Client: The target is a BTB domain-containing protein from Ictaluridae: MNYYSYSSQLCDVIIEVEGTHFHAHRSVLCELSPYFRALFVRWNSPGQFIYTIPGVAQKIMKSIIQYGYSQRIRITRKNVQALLEAADYLLVEDIVHLCGQFLEK

The starting nanobody, numbered sequentially along its chain, is: QVQLQESGGGLVQPGGSLRLSCAASGLISSRYFMSWYRQAPGKERELVATTYSGGTYTQYADSVKGRFTISRDNAKNTVSLQMNSLKPEDTAVYYCNLIELLRRSVEQYWGQGTQVTVSS

This is the structural model for those sequences.
């Protein structure tokens, strides 16, 4: 199931990066990354549903969130370093591993 | 096991300042949130300020913005809360909180709390 199909029905959180809003599901983001699980547990107060994430480029965050829905991510020579840095920041171990494998080729 | 050691609480007059400190030991991850919460008598515990180990992320409760500053010393795994322009409504027990991000889990730890009293 891709990101857009799932997100159009029951989105319950917005991730803001560089002024861009990504509509998503808390359950998907929590499975994706302990960063999001920690973020939502700490700020689990009524009414908060927009979370601004510093230090990650918009396009990179889009790819990481899409990975949470599809389990697929495109890694290229152009994006691998930025993707690795962001995945390490968010502790998305699967993507860190995939980036490492890409770089070993 | 992470252990949190708080210090810096006390009695201060309105308009005064205090600096709270919290040192963490026993961390096995370089990725964690450190936060200050506070709880006044009869009220729910509330987030005051938070910071993330991996970057410049900070967040403050609206009631303390501009008066309180959270800072980290990464070498010592210590977080501090500089509290300026203190008001009687800042009176509370202040708790250090740490959420450690591990590979497959998050682990939450609390300090014992330090009393801050703002009174003439």
């Amino acid at each position: 199931m891709n990101y857009y199909s799932y997100s159009s029905q029951l989105c319950d959180v917005i991730i803001e990066v560089e002024g861009t809003h990504f509509h998503a599901h808390r359950s998907v983001l929590c499975e994706l990354s302990p960063y999001f699980r920690a973020l939502f547990v700490r700020w689990n107060s009524p009414g908060q549903f927009i979370y601004t994430i510093p230090g990650v480029a918009q396009k990179i965050m889009k790819s990481i969130i899409q990975y949470g829905y599809s389990q697929r991510i495109r890694i290229t020579r152009k994006n691998v370093q930025a993707l690795l840095e962001a995945a390490d920041y968010l502790l998305v171990e699967d993507i860190v591993h995939l980036c490492g494998q890409f770089l070993e080729k | 096991q992470v252990q949190l050691q708080e210090s810096g609480g006390g009695l201060v007059q309105p308009g005064g300042s205090l600096r709270l400190s919290c040192a963490a030991s026993g961390l096995i991850s370089s990725r964690y949130f450190m936060s200050w919460y506070r709880q006044a008598p009869g009220k729910e515990r509330e987030l005051v300020a938070t910071t993330y180990s991996g970057g410049t992320y900070t967040q403050y409760a609206d009631s303390v913005k501009g008066r309180f500053t959270i800072s980290r010393d990464n070498a010592k795994n210590t977080v501090s809360l500089q509290m300026n322009s203190l008001k009687p409504e800042d009176t509370a027990v202040y708790y250090c909180n740490l959420i450690e991000l591990l590979r497959r889990s998050v682990e939450q730890y609390w300090g014992q709390g330090t009393q801050v009293t703002v009174s003439s």

Consultant: All the structures and the effects of each edit are computed predictions, not measurements.

Client: What's the binding verdict on the first round, Arg31Gly with Ser35Lys in the binder's CDR1?

Consultant: Unfavorable: much weaker predicted binding, so the starting design remains the parent sequence. Arg31 forms a salt bridge with target Asp88, hydrogen-bonds to its backbone and rests against target Leu91, while Ser35 only grazes target Arg42. The variant cannot be placed reliably on the target. Glycine removes the side chain at 31, and lysine may bring a positive charge too near Arg42, but either edit could be responsible.

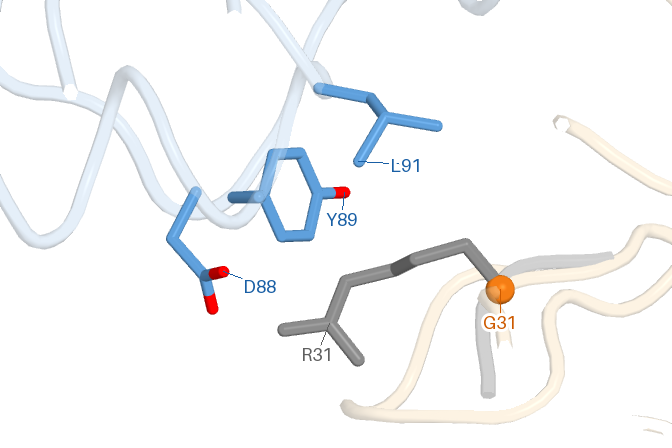
Arg31Gly is overlaid on the parent's pose, with the old side chain gray, the new residue orange, and target Asp88, Tyr89 and Leu91 blue. Here and below, any dashes link polar atoms that lie close in one sampled model; the description keeps to bonds found in a majority of the models.

Client: With Arg31His in CDR1 and Tyr57His in CDR2, would the binder hold the target more firmly?

Consultant: Yes, more firmly in the prediction, and both edits enter the parent sequence. His31 gives up the salt bridge but keeps the hydrogen bond to the backbone of target Asp88, and lies against Asp88 and Leu91. At binder position 57, tyrosine touches target Trp43 and Pro54. Histidine keeps Pro54, trades Trp43 for target Tyr35, and hydrogen-bonds to Tyr35 and Tyr89. The smaller polar ring may suit those tyrosines, though this round cannot divide the credit.

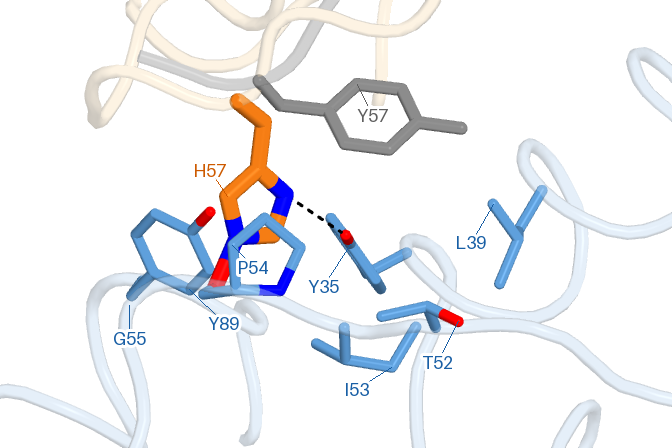
Tyr57His is shown with target residues including Tyr35, Pro54 and Tyr89.

Client: What is the net effect on binding when the parent sequence takes His31Phe?

Consultant: A large net loss in predicted binding, so His31 stays. Histidine has its hydrogen bond and packing at target Asp88 and Leu91, whereas the phenylalanine variant has no dependable docking arrangement. Phenylalanine's ring is larger and cannot make ordinary hydrogen bonds, which suggests that this spot beside an acidic residue needs a polar side chain.

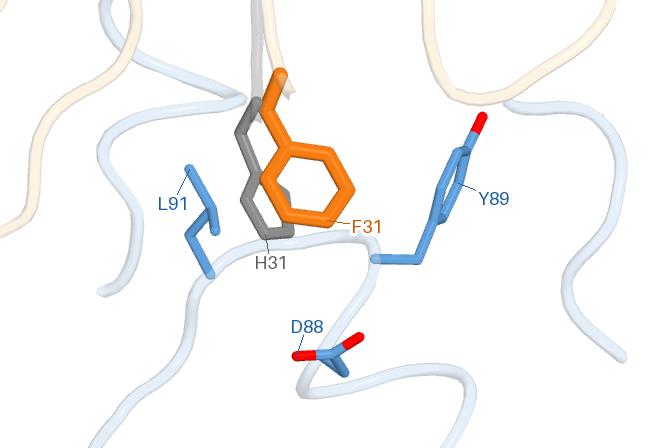
His31Phe is shown beside target Asp88, Tyr89 and Leu91.

Client: Would Val106Ile in CDR3 be a step backward for this binder?

Consultant: No, a predicted step forward, and it is kept. In this parent, Val106 touches only target Arg37, while isoleucine reaches Pro34, Arg37, Ala38 and Val41. One extra carbon probably lets it cover more of this largely nonpolar helical surface. Elsewhere, binder Thr50 moves its contact from target Trp43 to Arg42.

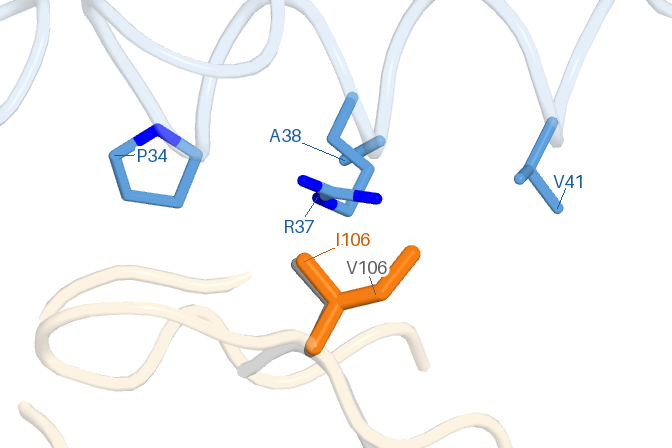
Val106Ile is shown with target Pro34, Arg37, Ala38 and Val41.

Client: Would Gly54Arg in CDR2 be a gain or a loss for binding?

Consultant: A predicted gain, and it joins the parent sequence. Glycine hardly reaches target Tyr89. Arginine lies against that ring and forms a salt bridge with target Asp88. The likely benefit is a positive partner for an acidic group that no longer has one at binder position 31.

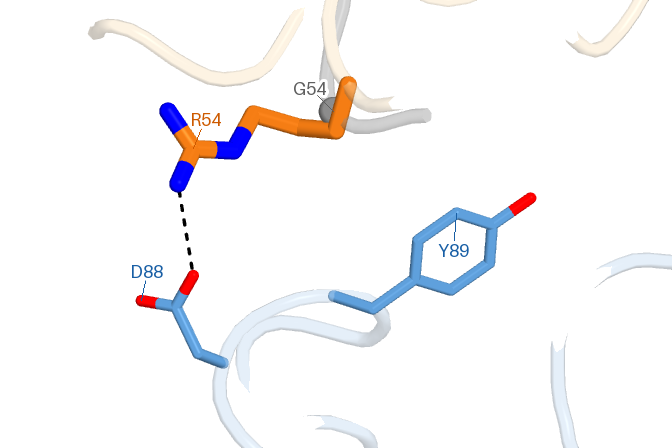
Gly54Arg is shown beside target Asp88 and Tyr89.

Client: What's the verdict on Thr56Ser, also in CDR2?

Consultant: Indifferent: no real change in predicted binding, so Thr56 stays. Neither side chain makes a lasting contact with the target, so losing a methyl group plausibly matters little. Binder Ile99 picks up a contact with target Val41, without evident benefit.

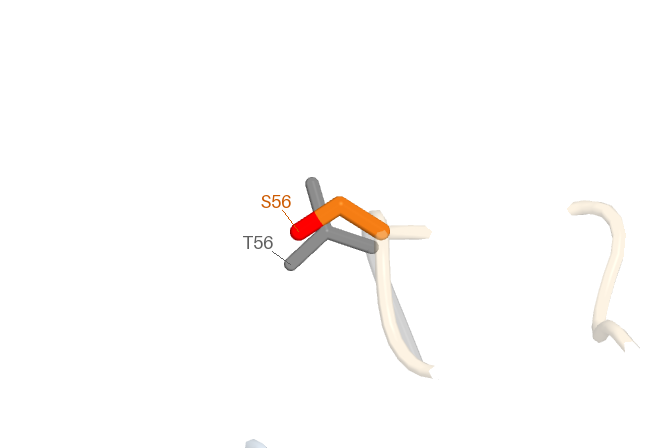
Thr56Ser is shown with no target residue close enough to draw.

Client: Would the binder hold on more firmly with Arg54Lys in CDR2 plus Leu102Asp and Arg103Ile in CDR3?

Consultant: No, less firmly as modelled, and all three are dropped. Lys54 still rests on target Tyr89 but lacks arginine's salt bridge to Asp88. Ile103 still touches target Glu93 but has no charge to pair with it as Arg103 does. Binder position 102 only skims target Pro34 and Leu91 with either residue. The lost salt bridges are a reasonable explanation, although no edit is isolated.

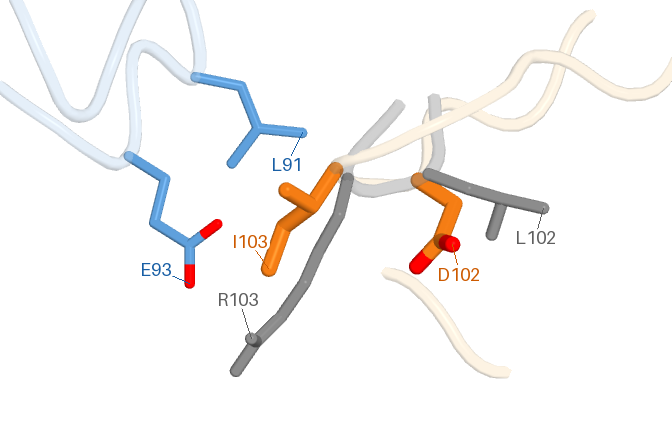
Arg103Ile and Leu102Asp are shown with target Leu91 and Glu93.

Client: What is the net effect of His57Ser and Thr58Pro in CDR2, together with Leu102Tyr in CDR3?

Consultant: A net gain in computed binding, and all three carry forward. The local contacts don't explain it. By now His57 touches only target Pro54, and serine does the same. Binder position 58 has no stable target contact before or after, and 102 still just brushes target Pro34 and Leu91. Elsewhere, binder Gln59 now meets target Pro54, and binder Arg103 adds a salt bridge to target Asp94. The edits may act through loop shape, perhaps with proline stiffening the backbone, but none can be singled out.

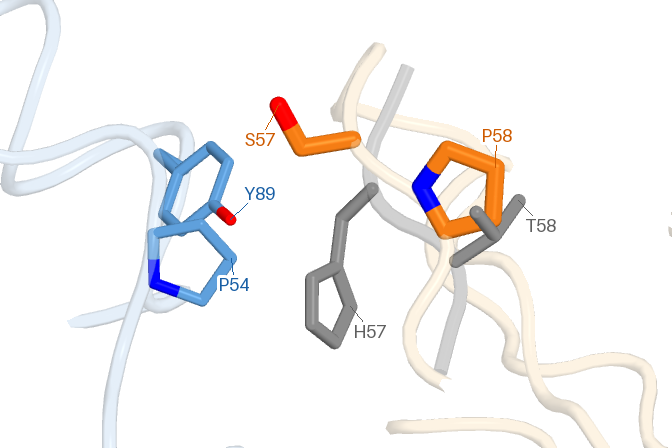
His57Ser and Thr58Pro are shown with target Pro54 and Tyr89.

Client: Would Ser57Gln be a step backward?

Consultant: No, the prediction is more like standing still, and Ser57 remains. Both residues sit against target Pro54. Glutamine's longer side chain finds no new partner, so the extra reach seems to add nothing.

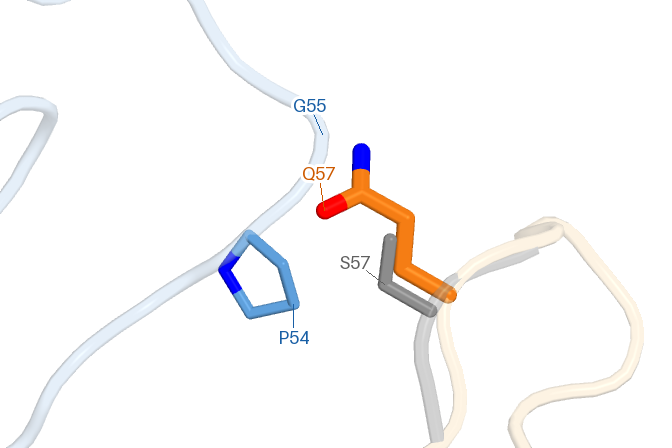
Ser57Gln is shown beside target Pro54 and Gly55.

Client: Would Phe33Asp in CDR1 with Tyr52Glu in CDR2 be a gain or a loss?

Consultant: A large predicted loss, and neither is kept. Phe33 nestles against target Tyr35, Ala38 and Arg42. Tyr52 lies against target Tyr35 and Tyr89 and hydrogen-bonds to the latter's backbone. With both rings replaced, no trustworthy complex emerges. Carboxylates are costly to bury and probably cannot replace this aromatic packing, though each edit's share is unknown.

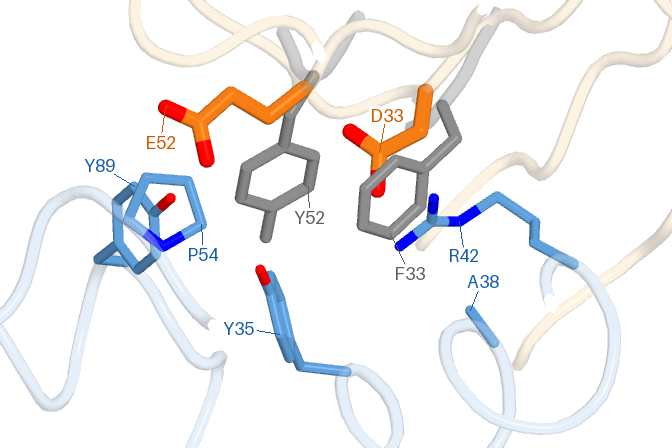
Tyr52Glu and Phe33Asp are overlaid on the parent's pose near target Tyr35, Ala38, Arg42, Pro54 and Tyr89.

Client: What's the binding verdict on Leu101Ala in CDR3?

Consultant: Unfavorable: far weaker predicted binding, so Leu101 stays. Leucine spans target Pro34, Tyr35 and Ala38, while alanine reaches only Pro34. Binder Gln59 also loses target Pro54, and binder Arg103 loses its packing and salt bridge with target Glu93. Leucine appears to be a hydrophobic anchor that holds other contacts in place.

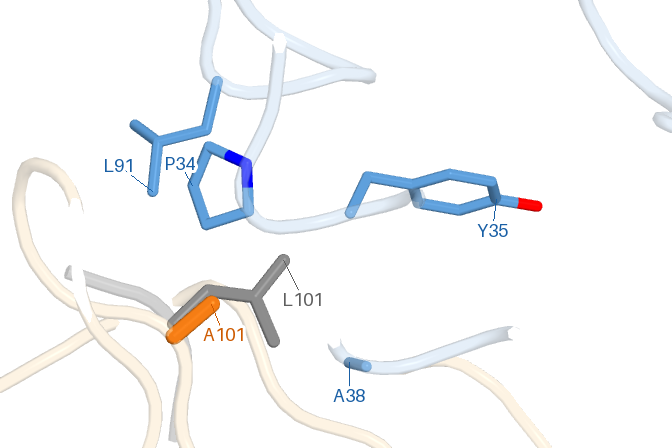
Leu101Ala is shown with target Pro34, Tyr35, Ala38 and Leu91.

Client: With Thr50Ile in CDR2, would the binder grip more firmly?

Consultant: No, it is expected to grip far less firmly, and Thr50 stays. Threonine rests against target Arg42, whereas isoleucine has no consistent target contact and the binder shifts position. Binder Phe33 loses target Arg42, Gln59 loses target Pro54, and Arg103 loses its salt bridge to target Asp94. The added bulk or the missing hydroxyl may be incompatible with the fit around Arg42.

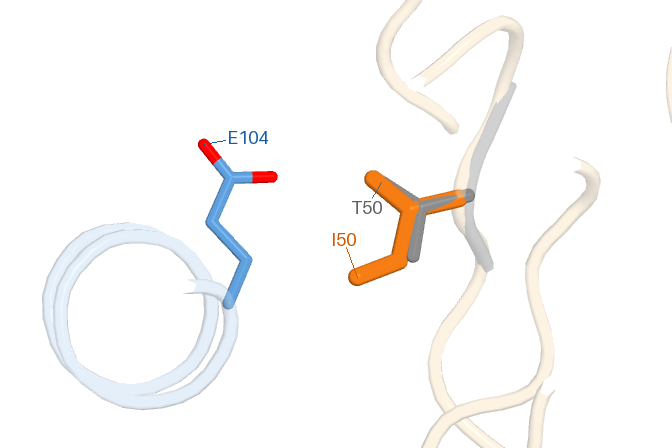
Thr50Ile is shown with target Glu104, with the parent binder overlaid on the new pose.

Client: What is the net effect of putting His31Arg into the parent sequence?

Consultant: A net loss in predicted binding, so His31 stays. Arginine keeps the backbone hydrogen bond to target Asp88 and the packing on Asp88 and Leu91. It even adds a salt bridge to Asp88, and the binder's framework Tyr37 gains contact with target Arg42. These contacts don't account for the loss. One possibility is that binder Arg54 already pairs with Asp88, so a second arginine brings crowding or repulsion.

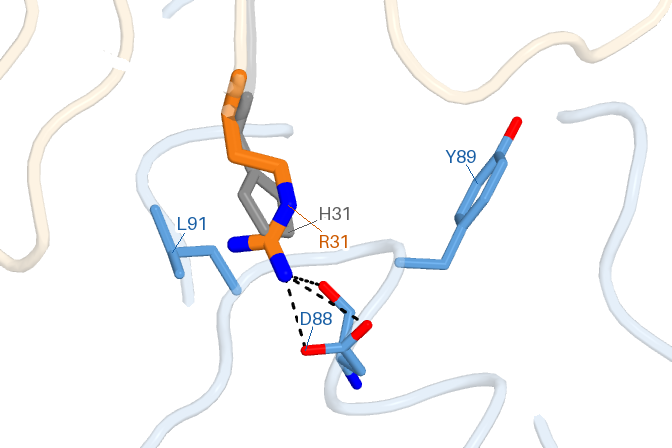
His31Arg is shown beside target Asp88, Tyr89 and Leu91.

Client: Would Phe33Tyr be a step backward?

Consultant: Yes, predicted binding worsens, and Phe33 stays. Tyrosine keeps the contacts with target Tyr35, Ala38 and Arg42 and adds a hydrogen bond to Tyr35, but binder Gln59 loses target Pro54. The new bond may not repay the cost of taking a hydroxyl out of water and making room for it.

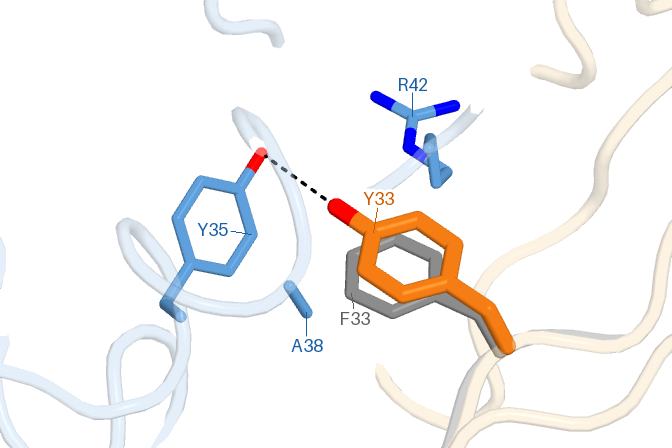
Phe33Tyr is shown with target Tyr35, Ala38 and Arg42.

Client: Would Ile106Tyr be a gain or a loss?

Consultant: A predicted loss, so Ile106 stays. Tyrosine keeps target Arg37 and Val41 but loses Pro34 and Ala38. Since valine also fares worse than isoleucine, this site seems to reward a particular size and shape, with valine too short and the flat ring a poorer fit.

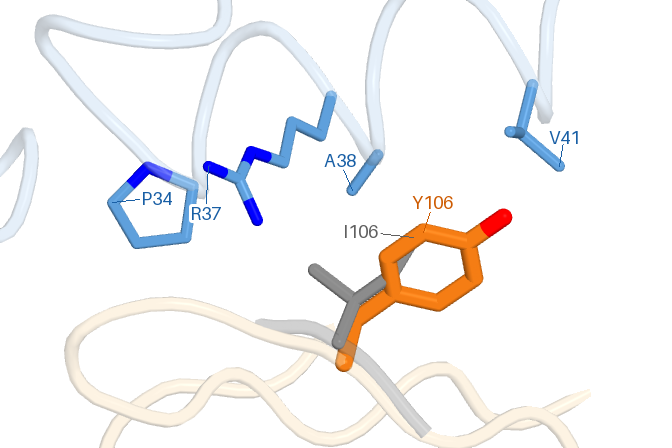
Ile106Tyr is shown with target Pro34, Arg37, Ala38 and Val41.

Client: What's the verdict on Phe33Thr with Ser57Ala?

Consultant: Unfavorable: much weaker predicted binding, and the parent sequence stands. Phe33 covers target Tyr35, Ala38 and Arg42, and Ser57 touches target Pro54, but the variant's placement is too uncertain to read contacts from. Losing the ring is the likelier cause, because binder position 57 tolerates several side chains, though neither edit appears alone.

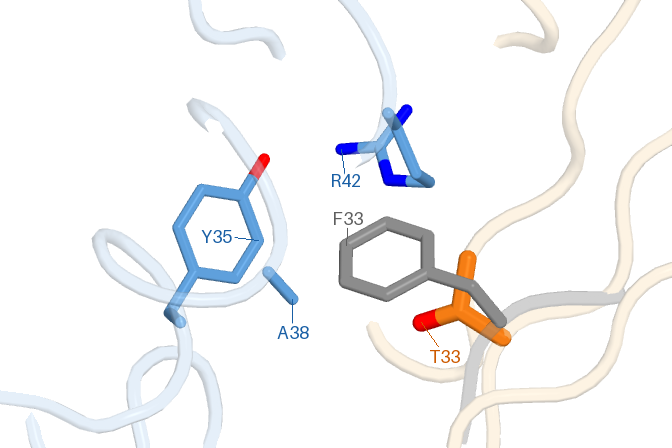
Phe33Thr is overlaid on the parent's pose near target Tyr35, Ala38 and Arg42.

Client: Which design comes out best overall?

Consultant: The one carrying Arg31His, Gly54Arg, Tyr57Ser, Thr58Pro, Leu102Tyr and Val106Ile. It is predicted to bind far better than the start, and its interface is modelled with confidence. Its sequence is: QVQLQESGGGLVQPGGSLRLSCAASGLISSHYFMSWYRQAPGKERELVATTYSRGTSPQYADSVKGRFTISRDNAKNTVSLQMNSLKPEDTAVYYCNLIELYRRSIEQYWGQGTQVTVSS

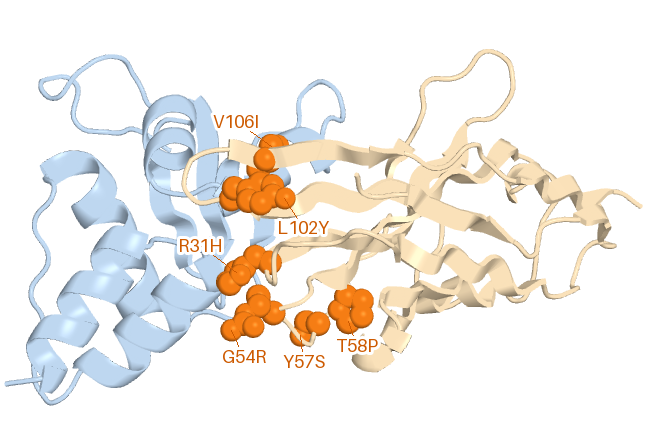
The whole final complex has the target in pale blue and the binder in pale orange, with side chains that differ from the start as orange spheres.

Client: What does this target want from a binder?

Consultant: The predictions favor closely fitted hydrophobic side chains over the target's helical stretch from Pro34 to Arg42: phenylalanine at binder position 33, leucine at 101 and isoleucine at 106, with a small threonine at 50 against target Arg42. Binder Tyr52 covers target Tyr35 and Tyr89, though its individual contribution is untested.

Around that core, they favor polar and positive partners for the target's acids: binder His31 and Arg54 at Asp88, and Arg103 at Glu93 and Asp94. Binder positions 56 and 57 look more forgiving.

They disfavor shrinking 101 to alanine, isoleucine at 50, tyrosine at 33 or 106, and acids replacing the pair of rings at 33 and 52. At 31, they disfavor phenylalanine, and also arginine in a design that already has Arg54. An added hydrogen bond or salt bridge is not enough by itself to improve predicted binding.